# Editing a minibinder against deoxyribose-phosphate aldolase

The target, deoxyribose-phosphate aldolase from Enterococcus: MTQFKDMLSFRFLQAGLTDWLLKDTITEFKTLGVQEVIVLPSDLRRAKQLTDGSEIQVGCAVDFPLAQGTIAKKAFEIGHSFMDGADFLEVWLPAALLVEKERTADLAELMETSRSLALSGGEIRWAVNTSLMNELTKIQVAQRLKAWDWPSITLGQQLTVSDALHDVSIFALDGGPQLTIQVNTAASVTDQKSLVDLLQAGAAKIGVPFTESALLLNE

The starting design, a minibinder of 64 residues: SVSRKQVKQIVNRGAVLYMAEALKSKNEVIEFARQQLGDYFDEELVLELVKEVFPKYGLDPDKN

Predicted complex (target, then binder):
């Protein structure tokens, strides 16, 4: 399954992750040529230290998993995560921030502040938990991303393959070909057929639990 | 509009699908890119990116 390596984002987003497991796994990832990992804020400095001298991109999840922090809280996490050396940030947003007219000023404030905080060259990727959204909301978010000519979106946190295929298909159709889509799947559903189906449906990147690395990176 | 980077990501995805034998030829990779890009499909750009991407995966960009 090593042919999928460059399409994978390995997610270290579980609570209670031990330092030895993080170190052991990242050390192996350096020899396997892994492209991308994502961690929680308290693990970020350690992950950057462990990946030093490699090409591994280290991201940080901001306002994960609930996305209910204030704009000021999100901005503070964005700024601090870039200071801690994140190569990119995955910033979690509630769907309401993207689709409700009453939230237009809040979204604009966040986007302006985020651009200012990213001036040192960091990348920001927006993320929405599609498992909390009905069908109309998914379509509305995708259409808003298209209207804003936004380059990418990350979908879901631990989706089944069926839900991941569904959500990717909606965002590919309604967000248009300019939208780069990442979708995040649960551990029990990452096999070659599932990866093929997701890539064919429109996913450019698939986020998986780091525990799937033994299955996905061998052979 | 669709950037060169975004088209390259689609071609990379097609190349991986070709390595996984989900697509059977370079021509099927080009058709995959056409399906993904719709009205934004530019055959000249896609062929240029096939020549850039395929060698990274050990694929022959001149073989159909």
């Amino acid at each position: 399954m090593t042919q999928f390596k460059d399409m994978l984002s390995f997610r270290f987003l579980q609570a209670g992750l031990t330092d030895w497991l993080l170190k052991d796994t990242i050390t192996e990832f350096k020899t396997l040529g892994v492209q991308e990992v994502i961690v929680l804020p308290s693990d970020l400095r350690r992950a950057k230290q462990l990946t030093d001298g490699s090409e591994i991109q280290v991201g940080c999840a901001v306002d994960f998993p609930l996305a209910q922090g204030t704009i000021a809280k999100k901005a503070f996490e964005i700024g601090h995560s870039f200071m801690d050396g994140a190569d990119f940030l995955e910033v979690w947003l509630p769907a309401a921030l993207l689709v409700e007219k009453e939230r237009t000023a809040d979204l604009a404030e966040l986007m302006e502040t985020s651009r200012s905080l990213a001036l040192s060259g960091g990348e920001i990727r927006w993320a929405v938990n599609t498992s909390l959204m009905n069908e109309l909301t998914k379509i509305q978010v995708a259409q808003r991303l298209k209207a804003w000519d936004w380059p990418s979106i990350t979908l879901g946190q631990q989706l089944t393959v069926s839900d991941a295929l569904h959500d990717v298909s909606i965002f590919a159709l309604d967000g248009g070909p300019q939208l780069t889509i990442q979708v995040n799947t649960a551990a029990s559903v990452t096999d070659q057929k599932s990866l093929v189906d997701l890539l064919q449906a429109g996913a450019a990147k698939i986020g998986v639990p780091f525990t799937e690395s033994a299955l996905l990176l061998n052979e | 509009s669709v950037s060169r980077k975004q088209v390259k990501q689609i071609v990379n995805r097609g190349a991986v699908l070709y390595m996984a034998e989900a697509l059977k030829s370079k021509n099927e990779v080009i058709e995959f890119a056409r399906q993904q890009l719709g009205d934004y499909f530019d055959e000249e750009l896609v062929l240029e990116l096939v020549k850039e991407v395929f060698p990274k995966y050990g694929l022959d960009p001149d073989k159909n």

The site brought together three stretches of the target: Gln3, Phe4 and Met7 near the N-terminus, a loop carrying Pro177 and Gln178, and a helix bearing Gln192, Val196, Leu199 and Gln200 that ran out into Gly202, Ala203 and Ala204. The binder laid its first helix across all three.

All structures and binding outcomes here were computed, and none was measured. A script made each variant by editing the best design so far, called the template, and a variant replaced the template only if it scored above it.

## Around the binder's first helix

The first variant changed binder leucine 23 to isoleucine, in the loop after the first helix, where the leucine grazed the target's Gln200. It scored below the template. Ile23 held no steady contact with the target, although binder Val16 gained packing against target Leu199. Branching close to the backbone may have suited this loop less well, but the contacts offered no clear explanation.

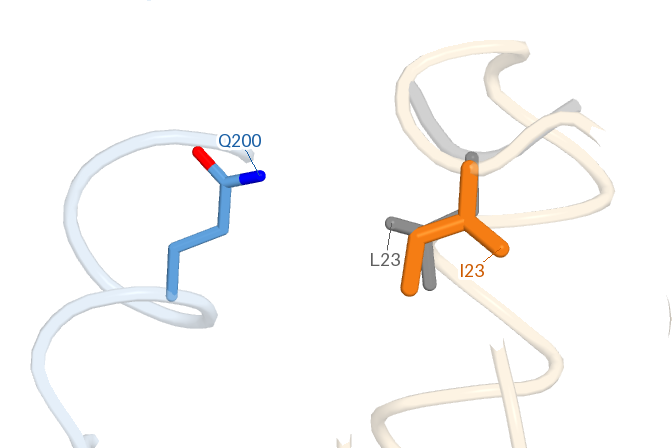
Leucine 23 to isoleucine near target Gln200, with the old side chain in gray, the new one in orange and the target in blue. Here and below, any dashes link polar atoms that lie close in one sampled model; the text counts only contacts that most of the models share.

Leucine 17 to glycine altered a first-helix residue that rested against the target's Val196, Leu199 and Gln200. This variant was predicted to bind far more weakly. The binder adopted a different pose, in which Gly17 only skimmed target Ala72. Glycine has no side chain to cover a hydrophobic patch and also tends to loosen helices, so both effects may have contributed.

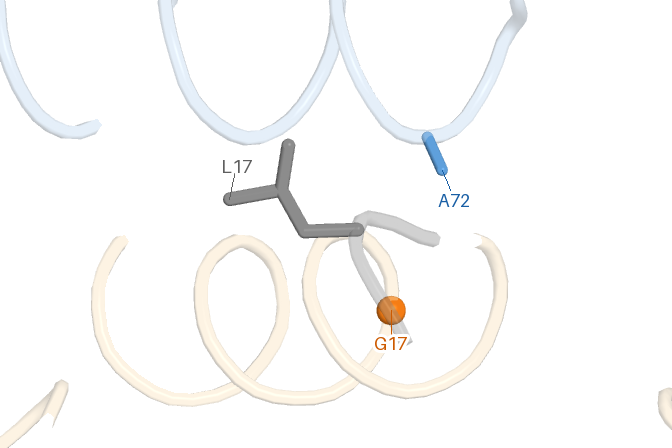
Leucine 17 to glycine near target Ala72, with the old binder laid onto the new pose.

At the binder's N-terminus, serine 1 to threonine edited a residue in faint contact with the target's Asp149 and Gln178. The variant scored about level with the template and was not kept. Thr1 made the same glancing contacts, while binder Val2 lost its packing on target Pro177. An extra methyl group probably mattered little at a loose chain end.

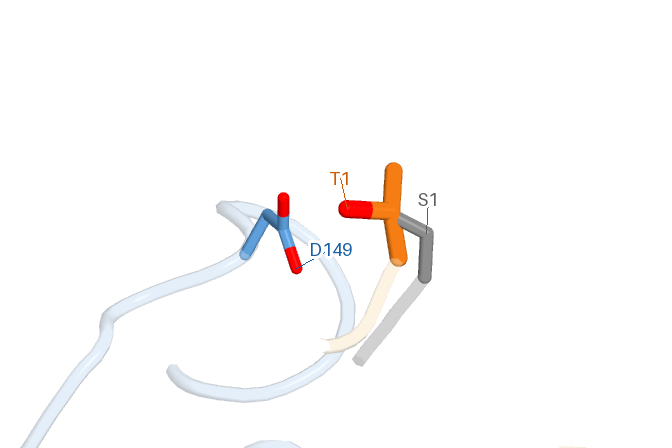
Serine 1 to threonine, shown with target Asp149.

Next came asparagine 12 to glutamine, in the first helix, where the asparagine just brushed target Met7. The variant scored above the starting design and became the template. Gln12 touched Met7 just as lightly, but elsewhere binder Tyr57 gained a hydrogen bond to target Asp6, and binder Val2 and Gln6 lost packing on target Pro177 and Gln178, respectively. Glutamine favors helices more than asparagine does, so the benefit may have come from a steadier helix.

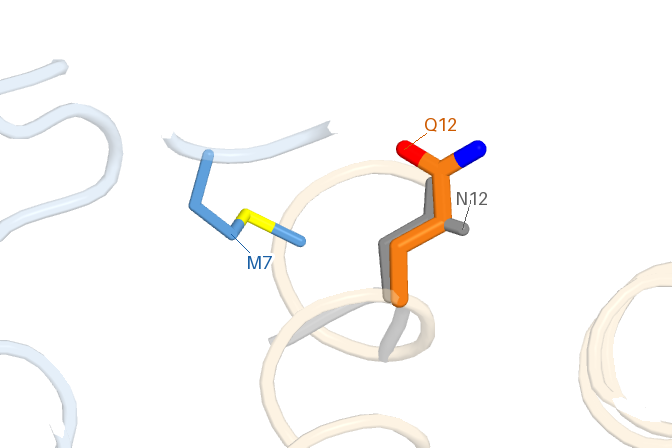
Asparagine 12 to glutamine beside target Met7.

## The connecting loop and second helix

Alanine 22 to methionine lengthened a binder loop residue that sat against target Val196. The result scored far below the template. No reliable pose emerged, leaving no new contacts to interpret. A likely reason is that alanine fitted a close approach between the proteins where methionine had no room.

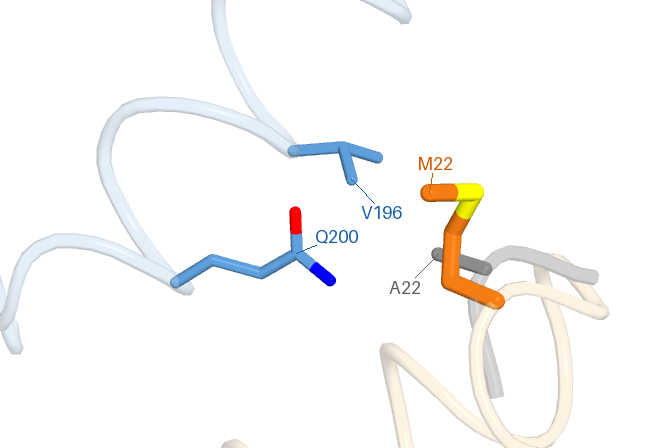
Alanine 22 to methionine, with target Val196 and Gln200.

In the binder's second helix, phenylalanine 32 to tryptophan enlarged a ring that lightly touched the target's Leu199 and Gln200. Predicted binding was weaker. Trp32 made only the same marginal contacts, so the added bulk gained nothing at the interface and may have fitted less well within the binder.

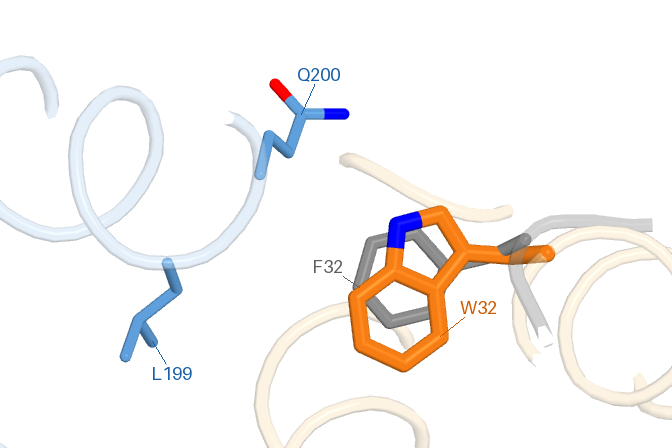
Phenylalanine 32 to tryptophan near target Leu199 and Gln200.

Further along that helix, leucine 37 to methionine changed a residue at the very edge of contact with target Pro177. The variant scored about the same, and the template stayed. Met37 was equally peripheral, which suggested that either hydrophobic side chain could serve here.

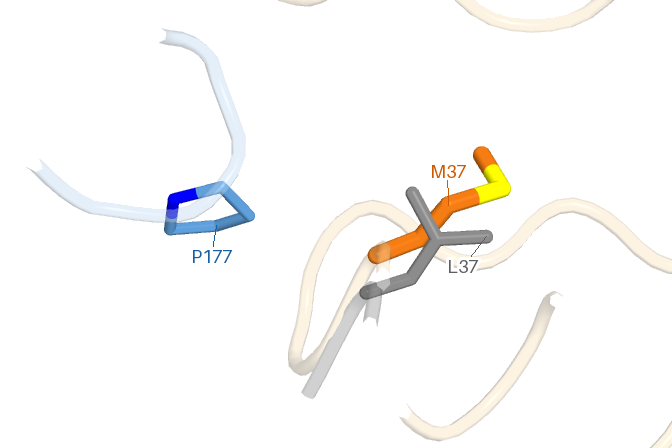
Leucine 37 to methionine beside target Pro177.

Phenylalanine 32 to valine put a small, branched side chain in place of the binder ring that skimmed target Leu199 and Gln200. This variant scored below the template. Val32 had no stable target contact, and binder Arg13 lost its hydrogen bond and packing with target Ala203, though binder Lys5 gained a salt bridge to target Glu123. With both a larger and a smaller residue faring worse, phenylalanine seemed well sized for this space.

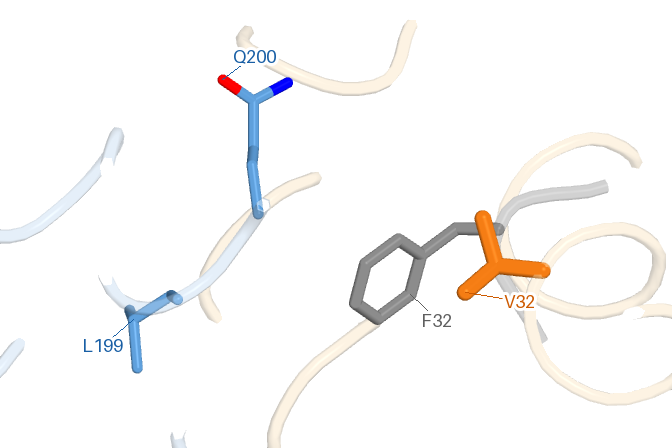
Phenylalanine 32 to valine, with target Leu199 and Gln200.

## The first helix against the target's helices

Alanine 20 to leucine added bulk late in the binder's first helix, where the alanine's backbone formed a hydrogen bond with target Gln192. The variant was predicted to bind much more weakly, and it could not be placed on the target with confidence. As at position 22, the proteins probably approached too closely to admit a larger side chain.

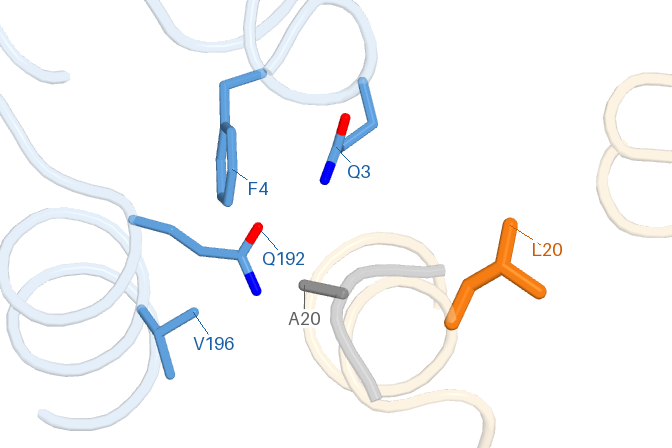
Alanine 20 to leucine, with the variant laid onto the earlier design's pose among target Gln3, Phe4, Gln192 and Val196.

Arginine 13 to methionine removed a charge from the middle of the same helix. The arginine had hydrogen-bonded to the backbone of target Leu199 and Ala203, and lay against both residues and Gly202. Predicted to bind more tightly, this variant became the template, with Gln12 carried along. Met13 settled against the target's Gly202, Ala203 and Ala204, and binder Val16 gained contact with target Leu199. This patch of small, nonpolar residues probably suited methionine, which could cover it without the cost of pulling a charge out of water.

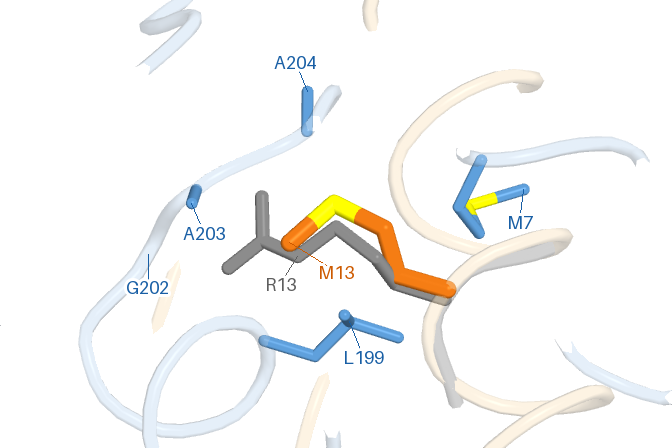
Arginine 13 to methionine among target Met7, Leu199, Gly202, Ala203 and Ala204.

One helical turn away, valine 16 to leucine extended a binder side chain nestled among the target's Phe4, Met7 and Leu199. It scored far below the template. Leu16 contacted target Gln3, Phe4 and Met7 but no longer Leu199, and binder Ala22 came off target Val196. The extra carbon may have propped the binder away from the target helix.

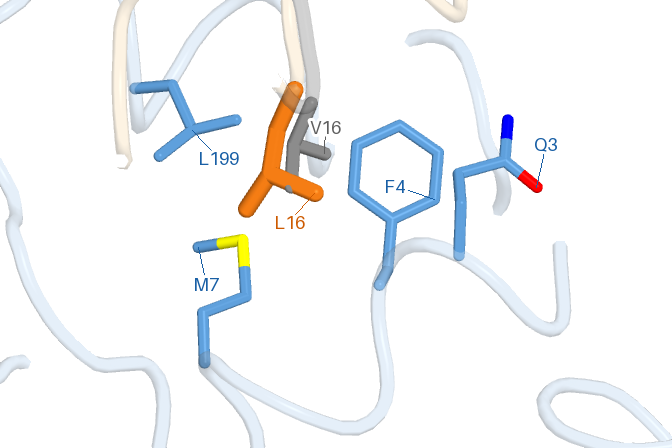
Valine 16 to leucine, with target Gln3, Phe4, Met7 and Leu199.

## The target's loops and the interface rim

Early in the binder's first helix, glutamine 6 to arginine replaced a residue that hydrogen-bonded to target Thr180 and to the backbone of target Pro151 and Gln178. The variant scored above the template and took its place. Arg6 bonded to the backbone of target Pro177 and Leu179 and lay against Gln178. Binder Val2 regained target Pro177, and binder Gln9 traded a hydrogen bond to target Ala204's backbone for bonding and packing with Thr180, while binder Met13 lost target Ala203. Arginine's reach and multiple hydrogen-bond donors likely suited the loop's backbone carbonyls.

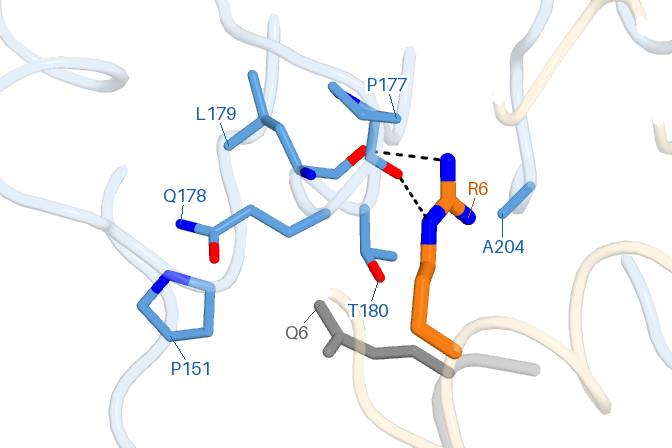
Glutamine 6 to arginine, with target Pro151, Pro177, Gln178, Leu179, Thr180 and Ala204.

With Arg6 in place, methionine 13 to arginine restored the binder's original residue where methionine rested on target Gly202 and Ala204. Predicted binding was far weaker. Arg13 packed against target Leu199, Gly202 and Ala203 and hydrogen-bonded to their backbone, but binder Val16 lost its packing on target Leu199, as did binder Phe32 on target Gln200. Across both comparisons, arginine here seemed to compete with Val16 for Leu199, at a cost its hydrogen bonds did not repay.

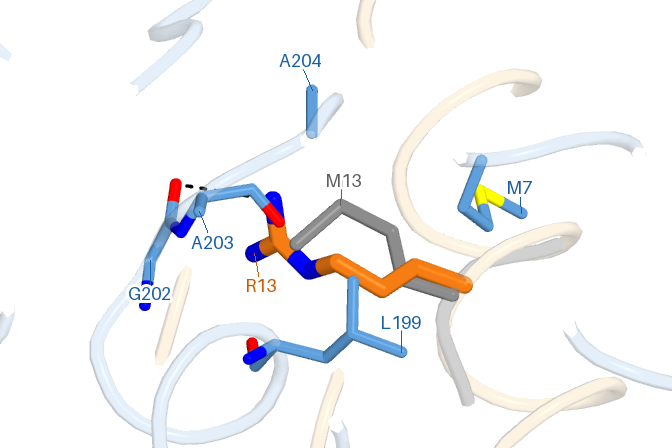
Methionine 13 to arginine among target Met7, Leu199, Gly202, Ala203 and Ala204.

In the binder's third helix, tyrosine 57 to glutamine replaced the hydrogen-bond partner of target Asp6. Predicted binding was essentially unchanged, and the template kept its tyrosine. Gln57 scarcely reached Asp6. The bond therefore appeared dispensable, making it an unlikely explanation for the earlier gain from Gln12.

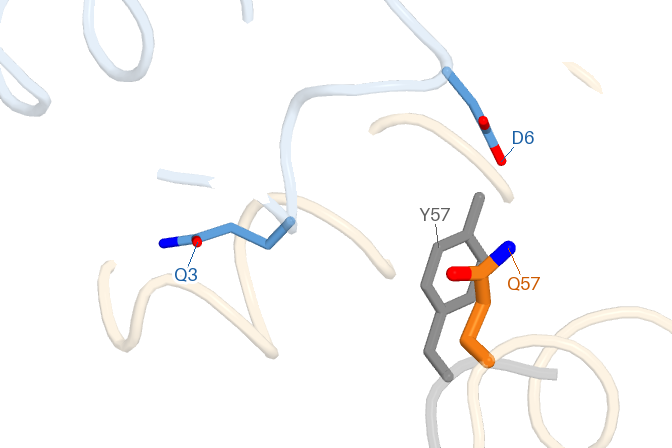
Tyrosine 57 to glutamine near target Gln3 and Asp6.

Arginine 6 to serine shortened the binder side chain that lay along target Gln178 and bonded to the backbone of Pro177 and Leu179. This variant scored below the template. Ser6 packed against Gln178 and hydrogen-bonded to its backbone and side chain. Binder Ser3 also bonded to Gln178 and binder Met13 regained target Ala203, while binder Tyr57 lost its bond to target Asp6. Bonds clustered on Gln178 were apparently worth less than arginine's hold on the backbone to either side.

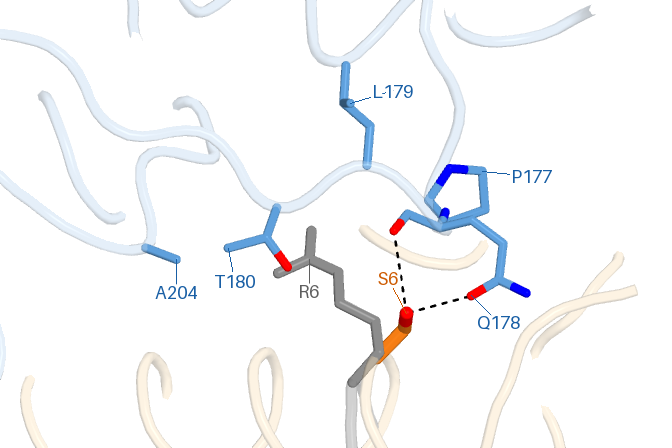
Arginine 6 to serine, with target Pro177, Gln178, Leu179, Thr180 and Ala204.

## Along the first helix's contact face

Leucine 17 to phenylalanine placed an aromatic ring where the binder met the target's Val196, Leu199 and Gln200. The variant scored far below the template and had no dependable pose. The rigid ring was probably too bulky for the space. Taken with the glycine variant, this suggested that position 17 needed a hydrophobic side chain of about leucine's size and shape.

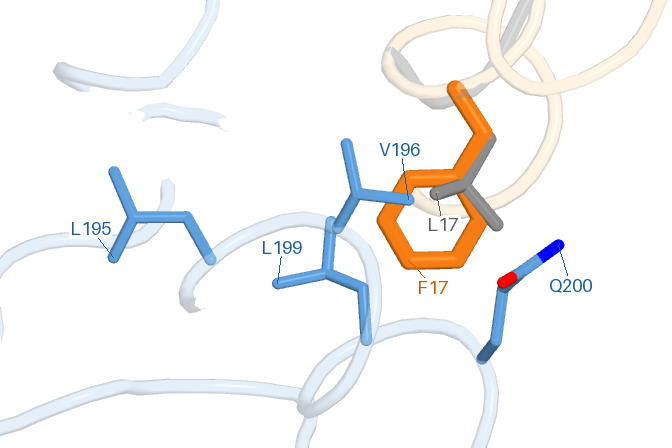
Leucine 17 to phenylalanine, with the variant laid onto the earlier design's pose beside target Leu195, Val196, Leu199 and Gln200.

Glutamine 9 to glutamate put a negative charge on a binder residue that hydrogen-bonded to target Thr180 and packed against Thr180 and Ala204. It scored on a par with the template and was not adopted. Glu9 kept the same contacts, probably because it has nearly glutamine's shape and can also accept a hydrogen bond from threonine.

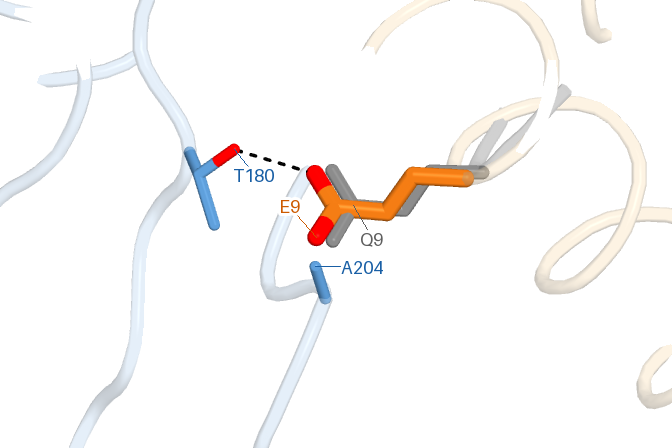
Glutamine 9 to glutamate beside target Thr180 and Ala204.

## The whole interface

The best design carried three edits: asparagine 12 to glutamine, arginine 13 to methionine and glutamine 6 to arginine. It scored far above the starting design, and its interface was predicted with confidence.

Its sequence: SVSRKRVKQIVQMGAVLYMAEALKSKNEVIEFARQQLGDYFDEELVLELVKEVFPKYGLDPDKN

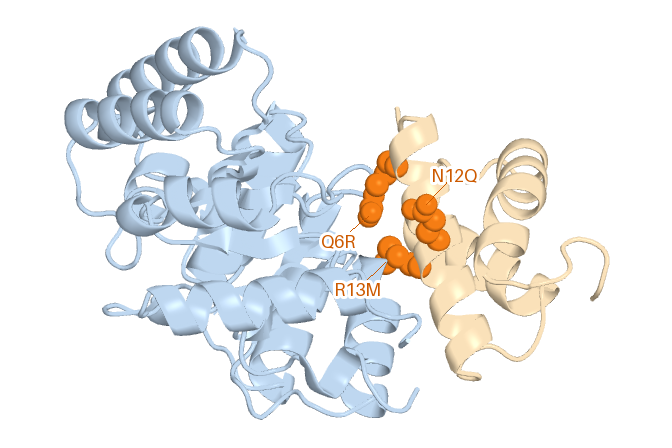
The whole final complex, with the target in pale blue, the binder in pale orange and the side chains that differ from the start as orange spheres.

Against this target, the predictions favored a binder helix with a closely fitted hydrophobic face. That meant Val16 among the target's Phe4, Met7 and Leu199, Leu17 against its Val196, Leu199 and Gln200, and the small Ala20 and Ala22 against its Phe4 and Val196, respectively. Every enlargement tried at these four binder positions brought a large predicted loss, as did removing the side chain at 17.

Arginine's value depended on its location. At binder position 13, the predictions preferred uncharged, flexible methionine over the target's Gly202 to Ala204 stretch. At position 6, they preferred arginine to glutamine or serine, with its long side chain reaching the backbone of target Pro177 and Leu179. In supporting positions they favored glutamine at 12, leucine at 23 and phenylalanine at 32, and they were indifferent to the edits tried at 1, 9, 37 and 57.

Overall, the predictions favored snug nonpolar packing against the target's helices and a long hydrogen-bond donor at its Pro177 loop. They argued against adding bulk to that packed face, or giving up its fit for extra hydrogen bonds.